# Minibinder against a bacterial NAD(P)-dependent dehydrogenase

The most distinctive residue in this part of the target is an aspartate near the start of the chain: a negative charge on a strand whose next three residues are all nonpolar. The target is a bacterial NAD(P)-dependent dehydrogenase of the short-subunit alcohol dehydrogenase family, enzymes that use NAD(P) to move hydride to or from their substrates.

Target sequence: MDVLINSAGIAALAPAEELSLDAWNRTMAVNLSGTFFMSQAVGRHMLAAGRGKIINLASQAASVGLVEHAAYCASKAGVVGLTKVLATEWAGRGVTANCISPTVVLTDLGRKAWAGEKGEAAKREIPVGRFALPREVAGAALFLASGASDMINGADLVVDGGYTIR

That aspartate is Asp2, on the strand running to Asn6. Around it lie helix residues that are mostly nonpolar, among them Val30, Phe37, Met38, Ala41, Val42 and Leu142, with Arg26 as a positive charge. A surface like this offers a binder greasy patches to cover and a few charges to pair with.

The binder was an 86-residue minibinder, built mostly of strands. Every structure and ranking below was computed, not measured, and would need experiments to confirm it. Each mutant was made from the incumbent, the best design so far.

Starting design: MELPEKITLNVKVEEDGDVRVAIPEVEEDEDDDDVEVNVSVLLRPDGVFFNLYAVGLPDPYVVRITLEEAKKGKFTVTKEELKPLD

Predicted complex (target, then binder):
């Protein structure tokens, strides 16, 4: 059984009134359009095989407004929405689609982007009190890739230490 | 936009498992944001694969590489080897 994981994401941060058309379009093209068209292309093969799982990385930004993240938030909310459509249309043909929505993940880029007081303030807003590790997101992806998740479809598996429940 | 006859992909697998891809002919100019190379992971019974594709073109093209090819750090594909997104 094939499992597709779409993890592409960029962020162009700016106050909403200053966000350029180019930054908006680039963010939407990578995060949303890229996720959809890869899902579409691989999904055709999954549908022909009658089995498959699609896992799309969204974000906490899909469900809350983050300062200076207008394009990013919109793109990640769009990923959640399109995943529900794929889930609805394809499950009768053996293909499920789900999201994972992490908080800040401590990759090399995440450490740089959230260094200093900005990062410390962000951690204080997370009930668990820290950012996620890459292996914690990978663990969620492994669960969704397994047969144990066969009845999970169109869901958004939140991996955010409780950030978005409050 | 017309693709060059050869495209070189610099592939780096980070220690945290992140896969980064760059096209030196396009991405070395920091202010060029018209074409992005994206990576997705395809898990199959016979292995782990990475789909490398450019988004923002009328007909997105994809190259699929194995984990072994990704670890080599550099992968060159000719225009004839590129396929429509599938």
């Amino acid at each position: 059984m094939d499992v597709l994981i779409n993890s592409a994401g960029i962020a162009a941060l700016a106050p909403a009134e200053e966000l350029s058309l180019d930054a908006w379009n680039r963010t939407m093209a990578v995060n949303l359009s890229g996720t959809f068209f890869m899902s579409q292309a691989v999904g055709r093969h999954m549908l022909a095989a009658g089995r498959g799982k699609i896992i799309n990385l969204a974000s906490q930004a899909a469900s809350v407004g983050l300062v200076e993240h207008a394009a990013y938030c919109a793109s990640k909310a769009g990923v959640v929405g399109l995943t529900k459509v794929l889930a609805t249309e394809w499950a009768g043909r053996g293909v499920t689609a789900n999201c994972i929505s992490p908080t800040v993940v401590l990759t090399d880029l995440g450490r740089k982007a959230w260094a200093g007081e900005k990062g410390e303030a962000a951690k204080r807003e997370i009930p668990v009190g820290r950012f996620a590790l890459p292996r914690e997101v990978a663990g969620a992806a492994l669960f969704l890739a397994s047969g144990a998740s066969d009845m999970i479809n169109g869901a958004d598996l939140v991996v955010d230490g409780g950030y978005t429940i409050r | 936009m017309e693709l060059p006859e050869k495209i070189t992909l610099n592939v780096k697998v980070e220690e945290d498992g992140d896969v980064r891809v760059a096209i030196p002919e396009v991405e070395e100019d920091e202010d060029d944001d018209d074409v992005e190379v994206n990576v997705s992971v395809l898990l199959r019974p016979d292995g782990v694969f990475f789909n490398l594709y450019a988004v923002g073109l009328p007909d997105p093209y994809v190259v699929r590489i194995t984990l072994e090819e990704a670890k080599k750090g550099k992968f060159t594909v000719t225009k004839e080897e590129l396929k429509p997104l599938d």

Mutant 1 carried Val41Ile/Leu85Asp, the first in the binder's strand 3 and the second in its final loop. It ranked about the same as the starting design, which remained the incumbent. Neither design settled into a placement on the target that could be trusted, so there were no contacts from which to judge either mutation.

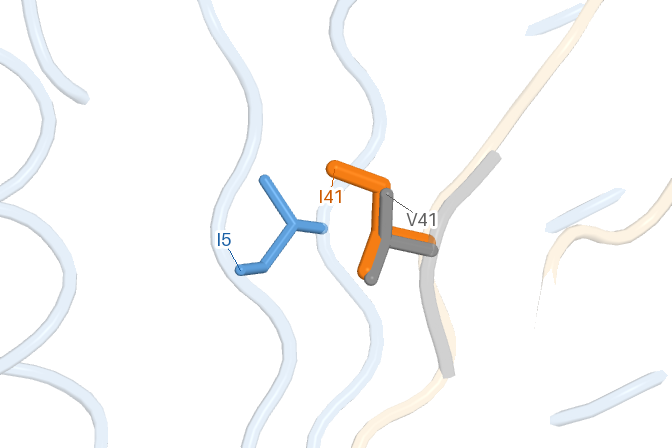
Val41Ile in the binder, with the old side chain in gray, the new one in orange and target residue Ile5 in blue. Only one of the repeated predictions is pictured each time, with dashes for its possible hydrogen bonds; the text counts only contacts that most of the models share.

Mutant 2 carried Pro24Ala/Glu36Asp, in strand 2 and in the loop leading to strand 3. It ranked better and became the incumbent, so both mutations were carried forward. The starting design had no reliable placement, but here the backbone of binder Ala24 hydrogen-bonded to target Ser7, and binder Asp36 formed a salt bridge with target Arg26. Opposite charges suit that second contact, although Glu36 had carried the same charge, so charge alone cannot explain the gain. The two mutations were not separated.

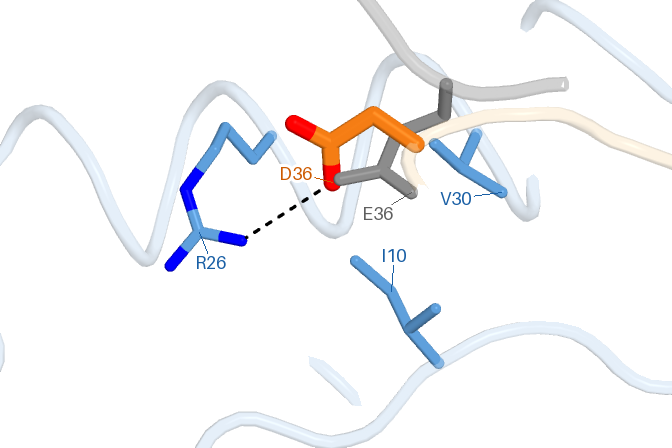
Glu36Asp in the binder, shown with target residues Ile10, Arg26 and Val30.

Mutant 3 carried Val41Phe/Leu85Arg, returning to the two positions of the first mutant. It ranked far worse, and the incumbent stayed. In the incumbent, Val41 paired backbone to backbone with target Ile5, while Leu85 made only slight contact with target Ala41. Neither contact survived, and the mutant had no reliable placement. Phenylalanine is much larger than valine and may have disturbed the strand pairing, but the new charge at position 85 could also have contributed.

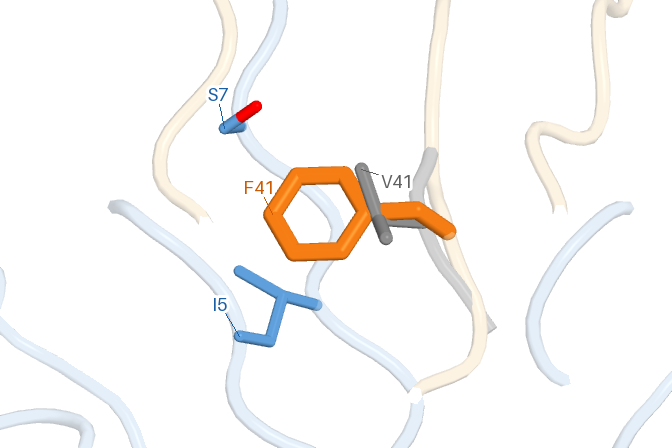
Val41Phe in the binder, shown with target residues Ile5 and Ser7.

Mutant 4 carried Glu25Asp/Leu42Asp, in strands 2 and 3. The modelled interface deteriorated badly, and the incumbent was kept. Glu25 had only grazed target Thr107, whereas Leu42 had lain against target Asp2, Leu4 and Val42. Both sets of contacts vanished along with the confident placement. A likely reason is that Leu42Asp put a negative charge beside nonpolar residues and close to the like charge of Asp2.

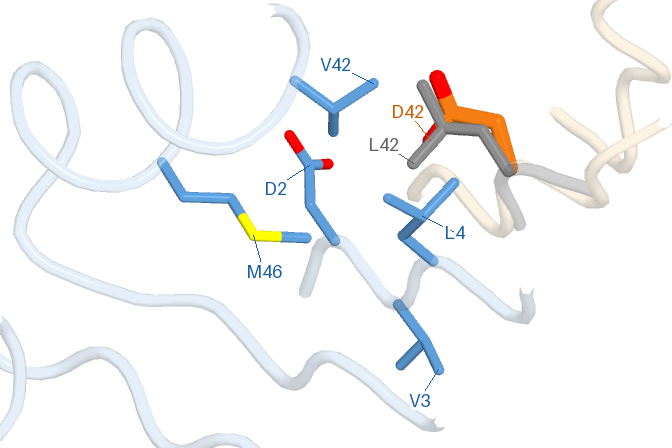
Leu42Asp in the binder, shown with target residues Asp2, Val3, Leu4, Val42 and Met46.

Mutant 5 carried Asn38Met/Tyr53Phe, in the neighbouring strands 3 and 4. Predicted affinity increased, and this mutant became the incumbent. Asn38 had hydrogen-bonded to the backbone of target Val30 and touched Gly34; Met38 instead covered target Asn6, Ala8, Gly34 and Met38. Position 53 kept its contact with Gly34 but lost the one with Phe37. Elsewhere, binder Ser40 gained a hydrogen bond to Asn6, while Asp34 lost a salt bridge with Arg26 and Leu42 lost its contact with Asp2. The long, nonpolar methionine probably suited this greasy patch better than asparagine, though the share due to Tyr53Phe is unknown.

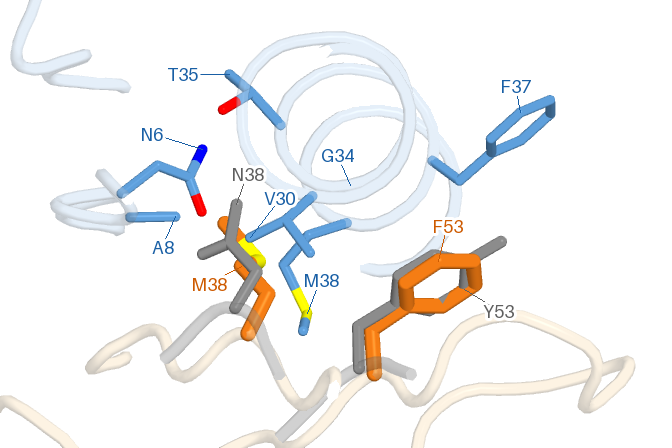
Asn38Met and Tyr53Phe in the binder, shown with target residues Asn6, Ala8, Val30, Gly34, Thr35, Phe37 and Met38.

Mutant 6 carried Met38Ser/Ser40Met, both in strand 3. This pair was predicted to be very harmful, and the incumbent stood. Met38 lost its contacts with target Asn6, Ala8, Gly34 and Met38, and position 40 lost its hydrogen bond to Asn6 and its packing against Asn6 and Met38. No dependable placement remained. Serine is too short and polar to replace methionine's nonpolar cover, which may explain part of the loss.

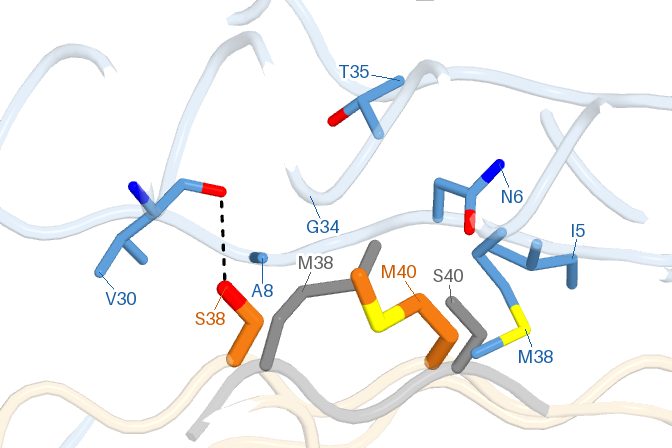
Met38Ser and Ser40Met in the binder, shown with target residues Ile5, Asn6, Ala8, Val30, Gly34, Thr35 and Met38.

Mutant 7 carried Met38Arg/Leu42Glu, again in strand 3. It ranked far worse and was not carried forward. Arg38 hydrogen-bonded to target Asn6 and to the backbone of Val30, and lay against Val30, Gly34 and Thr35, but it lost Ala8 and Met38. Glu42 kept Val42 and lost Leu4. Other parts of the interface shifted too: Asp36 reached Val30 and the backbone of Val39 bonded to Ser7, while Glu14 lost Leu142, Ala24 lost its backbone bond to Ser7, and Arg44 no longer packed against Asp2. The new polar contacts apparently did not repay the loss of nonpolar cover.

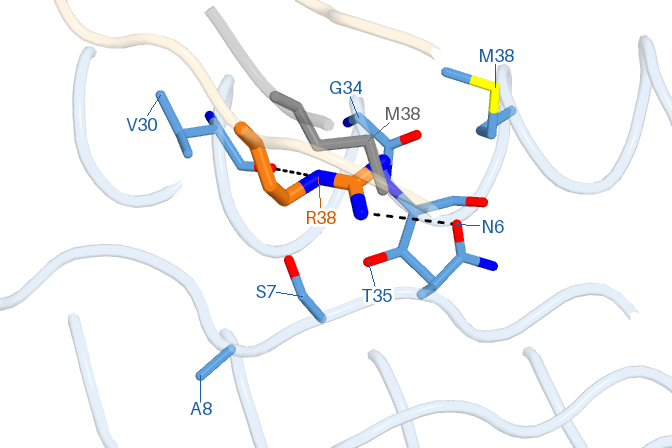
Met38Arg in the binder, shown with target residues Asn6, Ser7, Ala8, Val30, Gly34, Thr35 and Met38.

Mutant 8 carried Asn10Lys/Pro60Leu, in strand 1 and in the loop after strand 4. It ranked better, and both mutations entered the incumbent. Asn10 had no lasting contact, whereas Lys10 formed a salt bridge with target Asp108, a natural match of opposite charges. Position 60 rested on target Met38 both before and after. Leu43 lost its packing against Val3. The new salt bridge may have helped, but the pair was not tested apart.

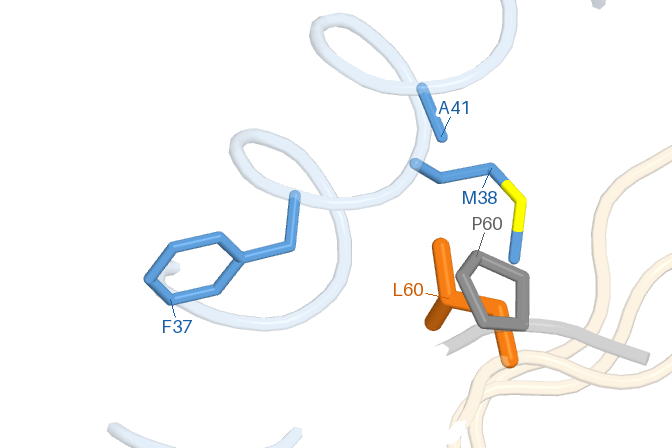
Pro60Leu in the binder, shown with target residues Phe37, Met38 and Ala41.

Mutant 9 carried Arg44Glu/Val55Ile, in strand 3 and in the loop after strand 4. Predicted affinity decreased sharply, leaving the incumbent in place. Arg44 had packed against target Asp2 and formed a salt bridge with it, and Val55 had touched Ala29. Both contacts disappeared, with no trustworthy placement left. Arg44Glu set a negative charge against Asp2, so repulsion is a plausible cause, though Val55Ile was not tested alone.

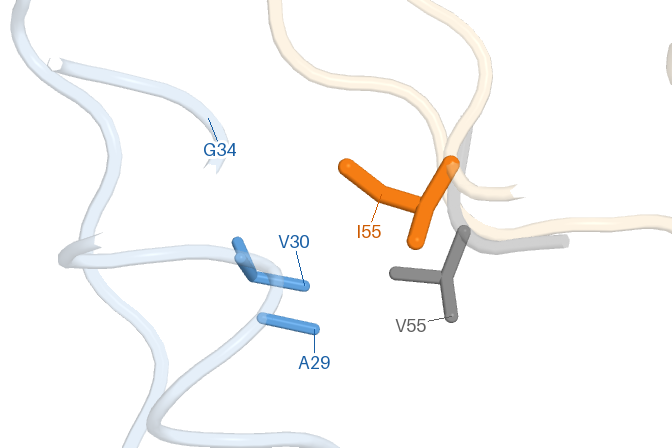
Val55Ile in the binder, shown with target residues Ala29, Val30 and Gly34.

Mutant 10 carried Leu42Gln/Phe53Pro, in strands 3 and 4. It ranked far worse, and the incumbent was retained. Gln42 gained a hydrogen bond to target Asp2 and still touched Asp2 and Val42, but lost Leu4. Position 53 exchanged Gly34 for Met38, and Arg44 lost its packing against Asp2. Polar glutamine is a poorer partner than leucine for Leu4, which may have outweighed the added hydrogen bond; Phe53Pro could also have done damage.

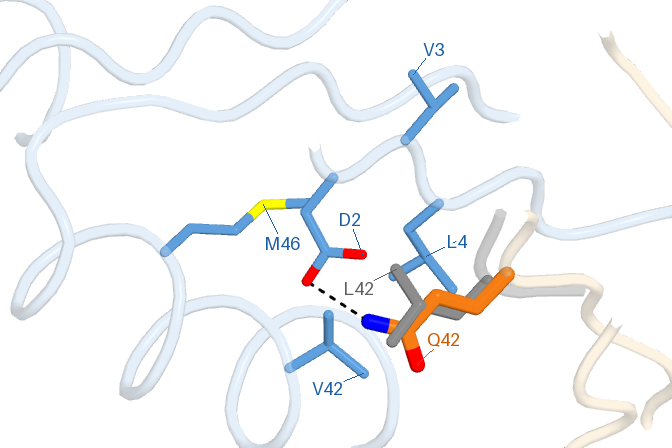
Leu42Gln in the binder, shown with target residues Asp2, Val3, Leu4, Val42 and Met46.

Mutant 11 carried Asp16Gly/Ala24Leu, in strands 1 and 2. The combination was predicted to be strongly harmful, so neither mutation was kept. Asp16 had lain against target Leu142, and Gly16 only brushed it. The backbone bond from position 24 to Ser7 gave way to a faint touch. There were gains, with Val19 reaching Leu142 and Glu25 packing against Leu109 and bonding to its backbone, but they did not compensate. Glycine has no side chain with which to cover Leu142, which may be part of the answer.

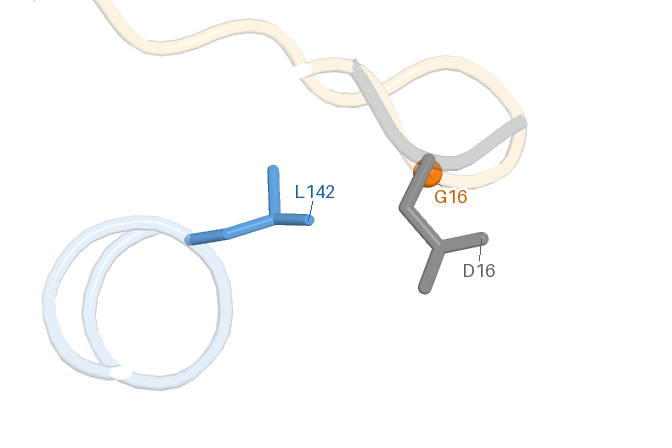
Asp16Gly in the binder, shown with target residue Leu142.

Mutant 12 carried Val21Pro/Leu85Ile, in strand 2 and the final loop. The modelled interface deteriorated greatly, and the incumbent held. Val21 had covered target Ile5, Ala141 and Leu142; Pro21 kept only a trace of contact with Leu142. Leu85 had packed against Ala41, and Ile85 had no lasting contact. Val55 gained Val30, while Glu14 lost Leu142. Proline generally fits poorly within a strand, so Val21Pro may have shifted the local backbone.

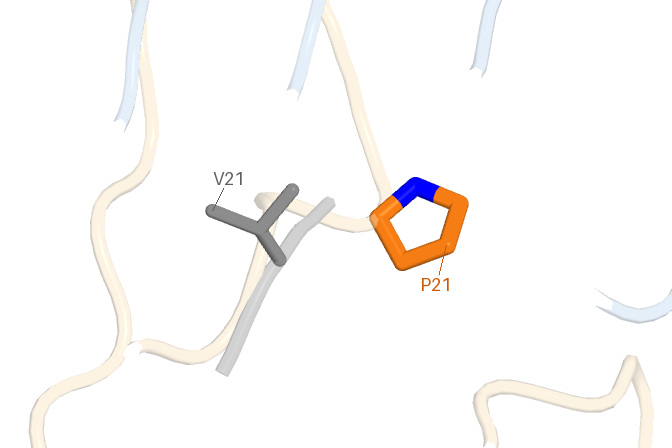
Val21Pro in the binder, with the old binder laid onto the new pose and no target residue close enough to be drawn.

Mutant 13 carried Asp16Val/Arg44Lys, in strands 1 and 3. It ranked worse, and the incumbent remained. Lys44 kept both the packing and the salt bridge with target Asp2, as expected from its positive charge. Val16 made only marginal contact with Leu142, where Asp16 had packed properly. That was the one visible loss, and it may not account for the whole result.

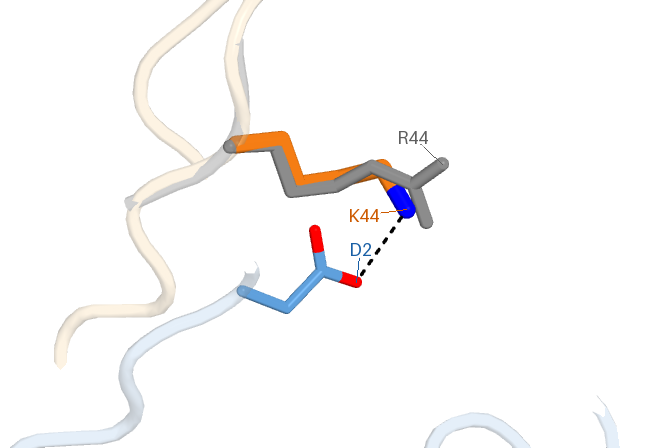
Arg44Lys in the binder, shown with target residue Asp2.

Mutant 14 carried Val37Ile/Leu43Ile, both in strand 3. The modelled interface improved, and the mutant became the incumbent. Position 37 had no lasting contact before or after, and position 43 kept its backbone-to-backbone hydrogen bond with target Val3. The gains lay elsewhere: Val19 reached Leu142, Met38 reached Val30, and Leu42 reached Val3. These added nonpolar contacts may have helped, but they do not show which mutation mattered.

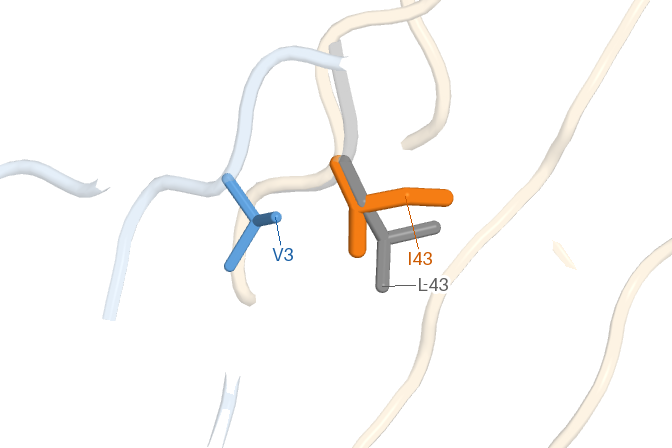
Leu43Ile in the binder, shown with target residue Val3.

Mutant 15 carried Val62Thr/Pro84Ile, in strand 5 and the final loop. It ranked better and took over as the incumbent. Neither position held a lasting contact with the target, before or after. Ala24 even lost its backbone bond to Ser7, and Leu42 lost its contact with Val3. The contacts therefore do not explain the improvement.

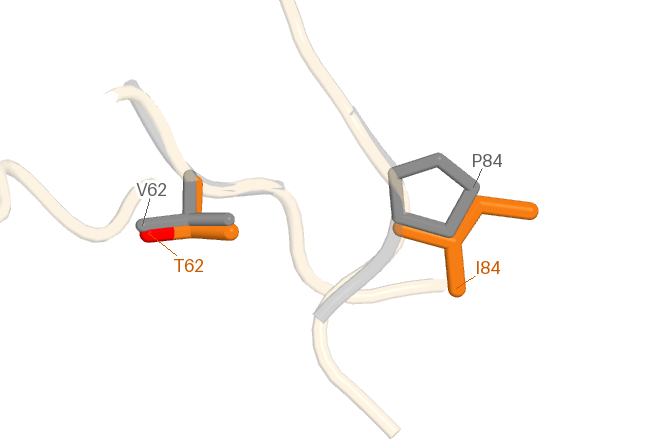
Val62Thr and Pro84Ile in the binder, with no target residue close enough to be drawn.

Mutant 16 carried Asp16Glu/Asp86Gln, in strand 1 and at the end of the chain. The pair was predicted to be harmless, ranking about level, and the incumbent was left unchanged. Glu16 still packed against target Leu142, consistent with its similar size and identical charge. Asp86 had lightly touched target Arg44 and His45; Gln86 made a backbone hydrogen bond to His45, with no clear benefit.

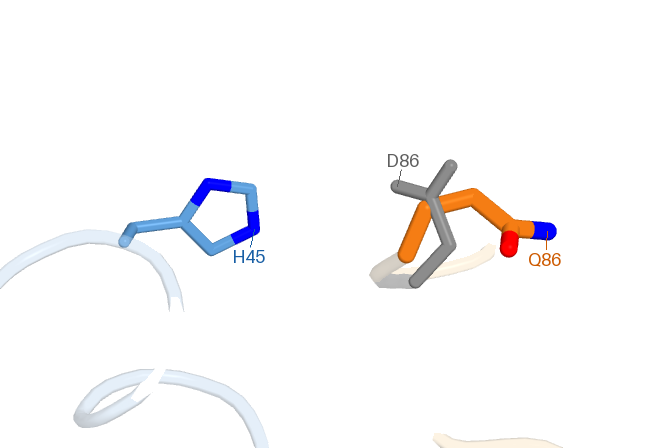
Asp86Gln in the binder, shown with target residue His45.

Mutant 17 carried Val41Gln/Leu85Asn, in strand 3 and the final loop. It ranked far worse, and the incumbent stayed. Gln41 kept the backbone pairing with target Ile5 and also packed against it, but Asn85 lost Leu85's contact with Ala41. Lys10 formed a salt bridge with Asp108, Val21 reached Ala138 and Glu25 reached Leu109, while Glu14 lost Leu142 and Val19 lost Ala145 and Ser146. Polar asparagine may suit Ala41 less well than leucine, but the wider shifts prevent a firm assignment.

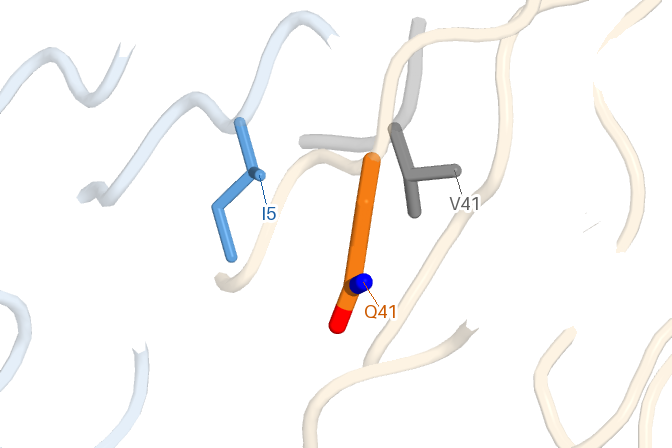
Val41Gln in the binder, shown with target residue Ile5.

The best design overall was therefore mutant 15, predicted to rank far better than the starting design. It combined Asn10Lys, Pro24Ala, Glu36Asp, Val37Ile, Asn38Met, Leu43Ile, Tyr53Phe, Pro60Leu, Val62Thr and Pro84Ile.

Final design: MELPEKITLKVKVEEDGDVRVAIAEVEEDEDDDDVDIMVSVLIRPDGVFFNLFAVGLPDLYTVRITLEEAKKGKFTVTKEELKILD

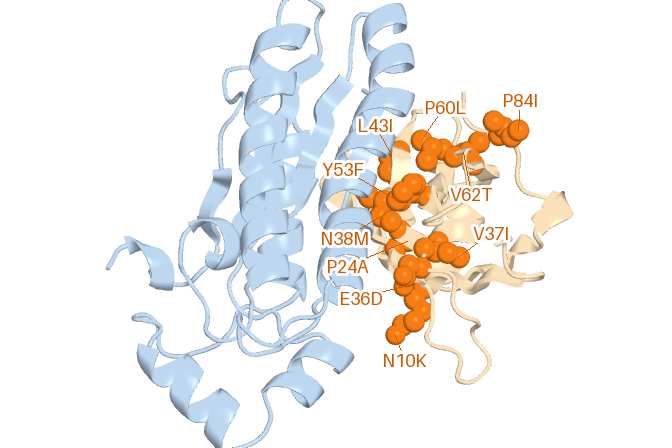
The whole final complex, with the target in pale blue, the binder in pale orange and the side chains that differ from the start as orange spheres.

## What this target wants from a binder

The predictions favor a binder whose strand 3 runs along the target's Asp2–Asn6 strand. Binder Val41 and Ile43 pair there through their backbones with Ile5 and Val3. Phenylalanine and glutamine at position 41 both appeared in much worse mutants, so a modest nonpolar side chain looks the safer choice.

Position 42 calls for a nonpolar side chain: leucine covers Leu4 and Val42, and aspartate, glutamate and glutamine all came with large losses. Position 38 favors a long nonpolar one. Methionine reaches Asn6, Ala8, Val30, Gly34 and Met38, and neither serine nor arginine replaced it successfully. Each of these mutations had a partner, so the pattern is stronger than any single case.

Charges should be matched. A positive residue at position 44 meets Asp2; lysine kept that contact, although its mutant ranked worse, and glutamate is best avoided. Asp36 faces Arg26. Lys10 can meet Asp108, but that salt bridge is absent from the final interface and is a less certain asset.

Around the edges, Val21 covers Ile5, Ala141 and Leu142, and proline there is a poor bet. Aspartate or glutamate at position 16 can pack against Leu142, whereas glycine and valine barely reached it. Leu85 covers Ala41, and its contact was lost with arginine, isoleucine or asparagine, always alongside a second mutation. In short, the predictions favor nonpolar cover at the centre, opposite charges at Asp2 and Arg26, and an undisturbed strand pairing.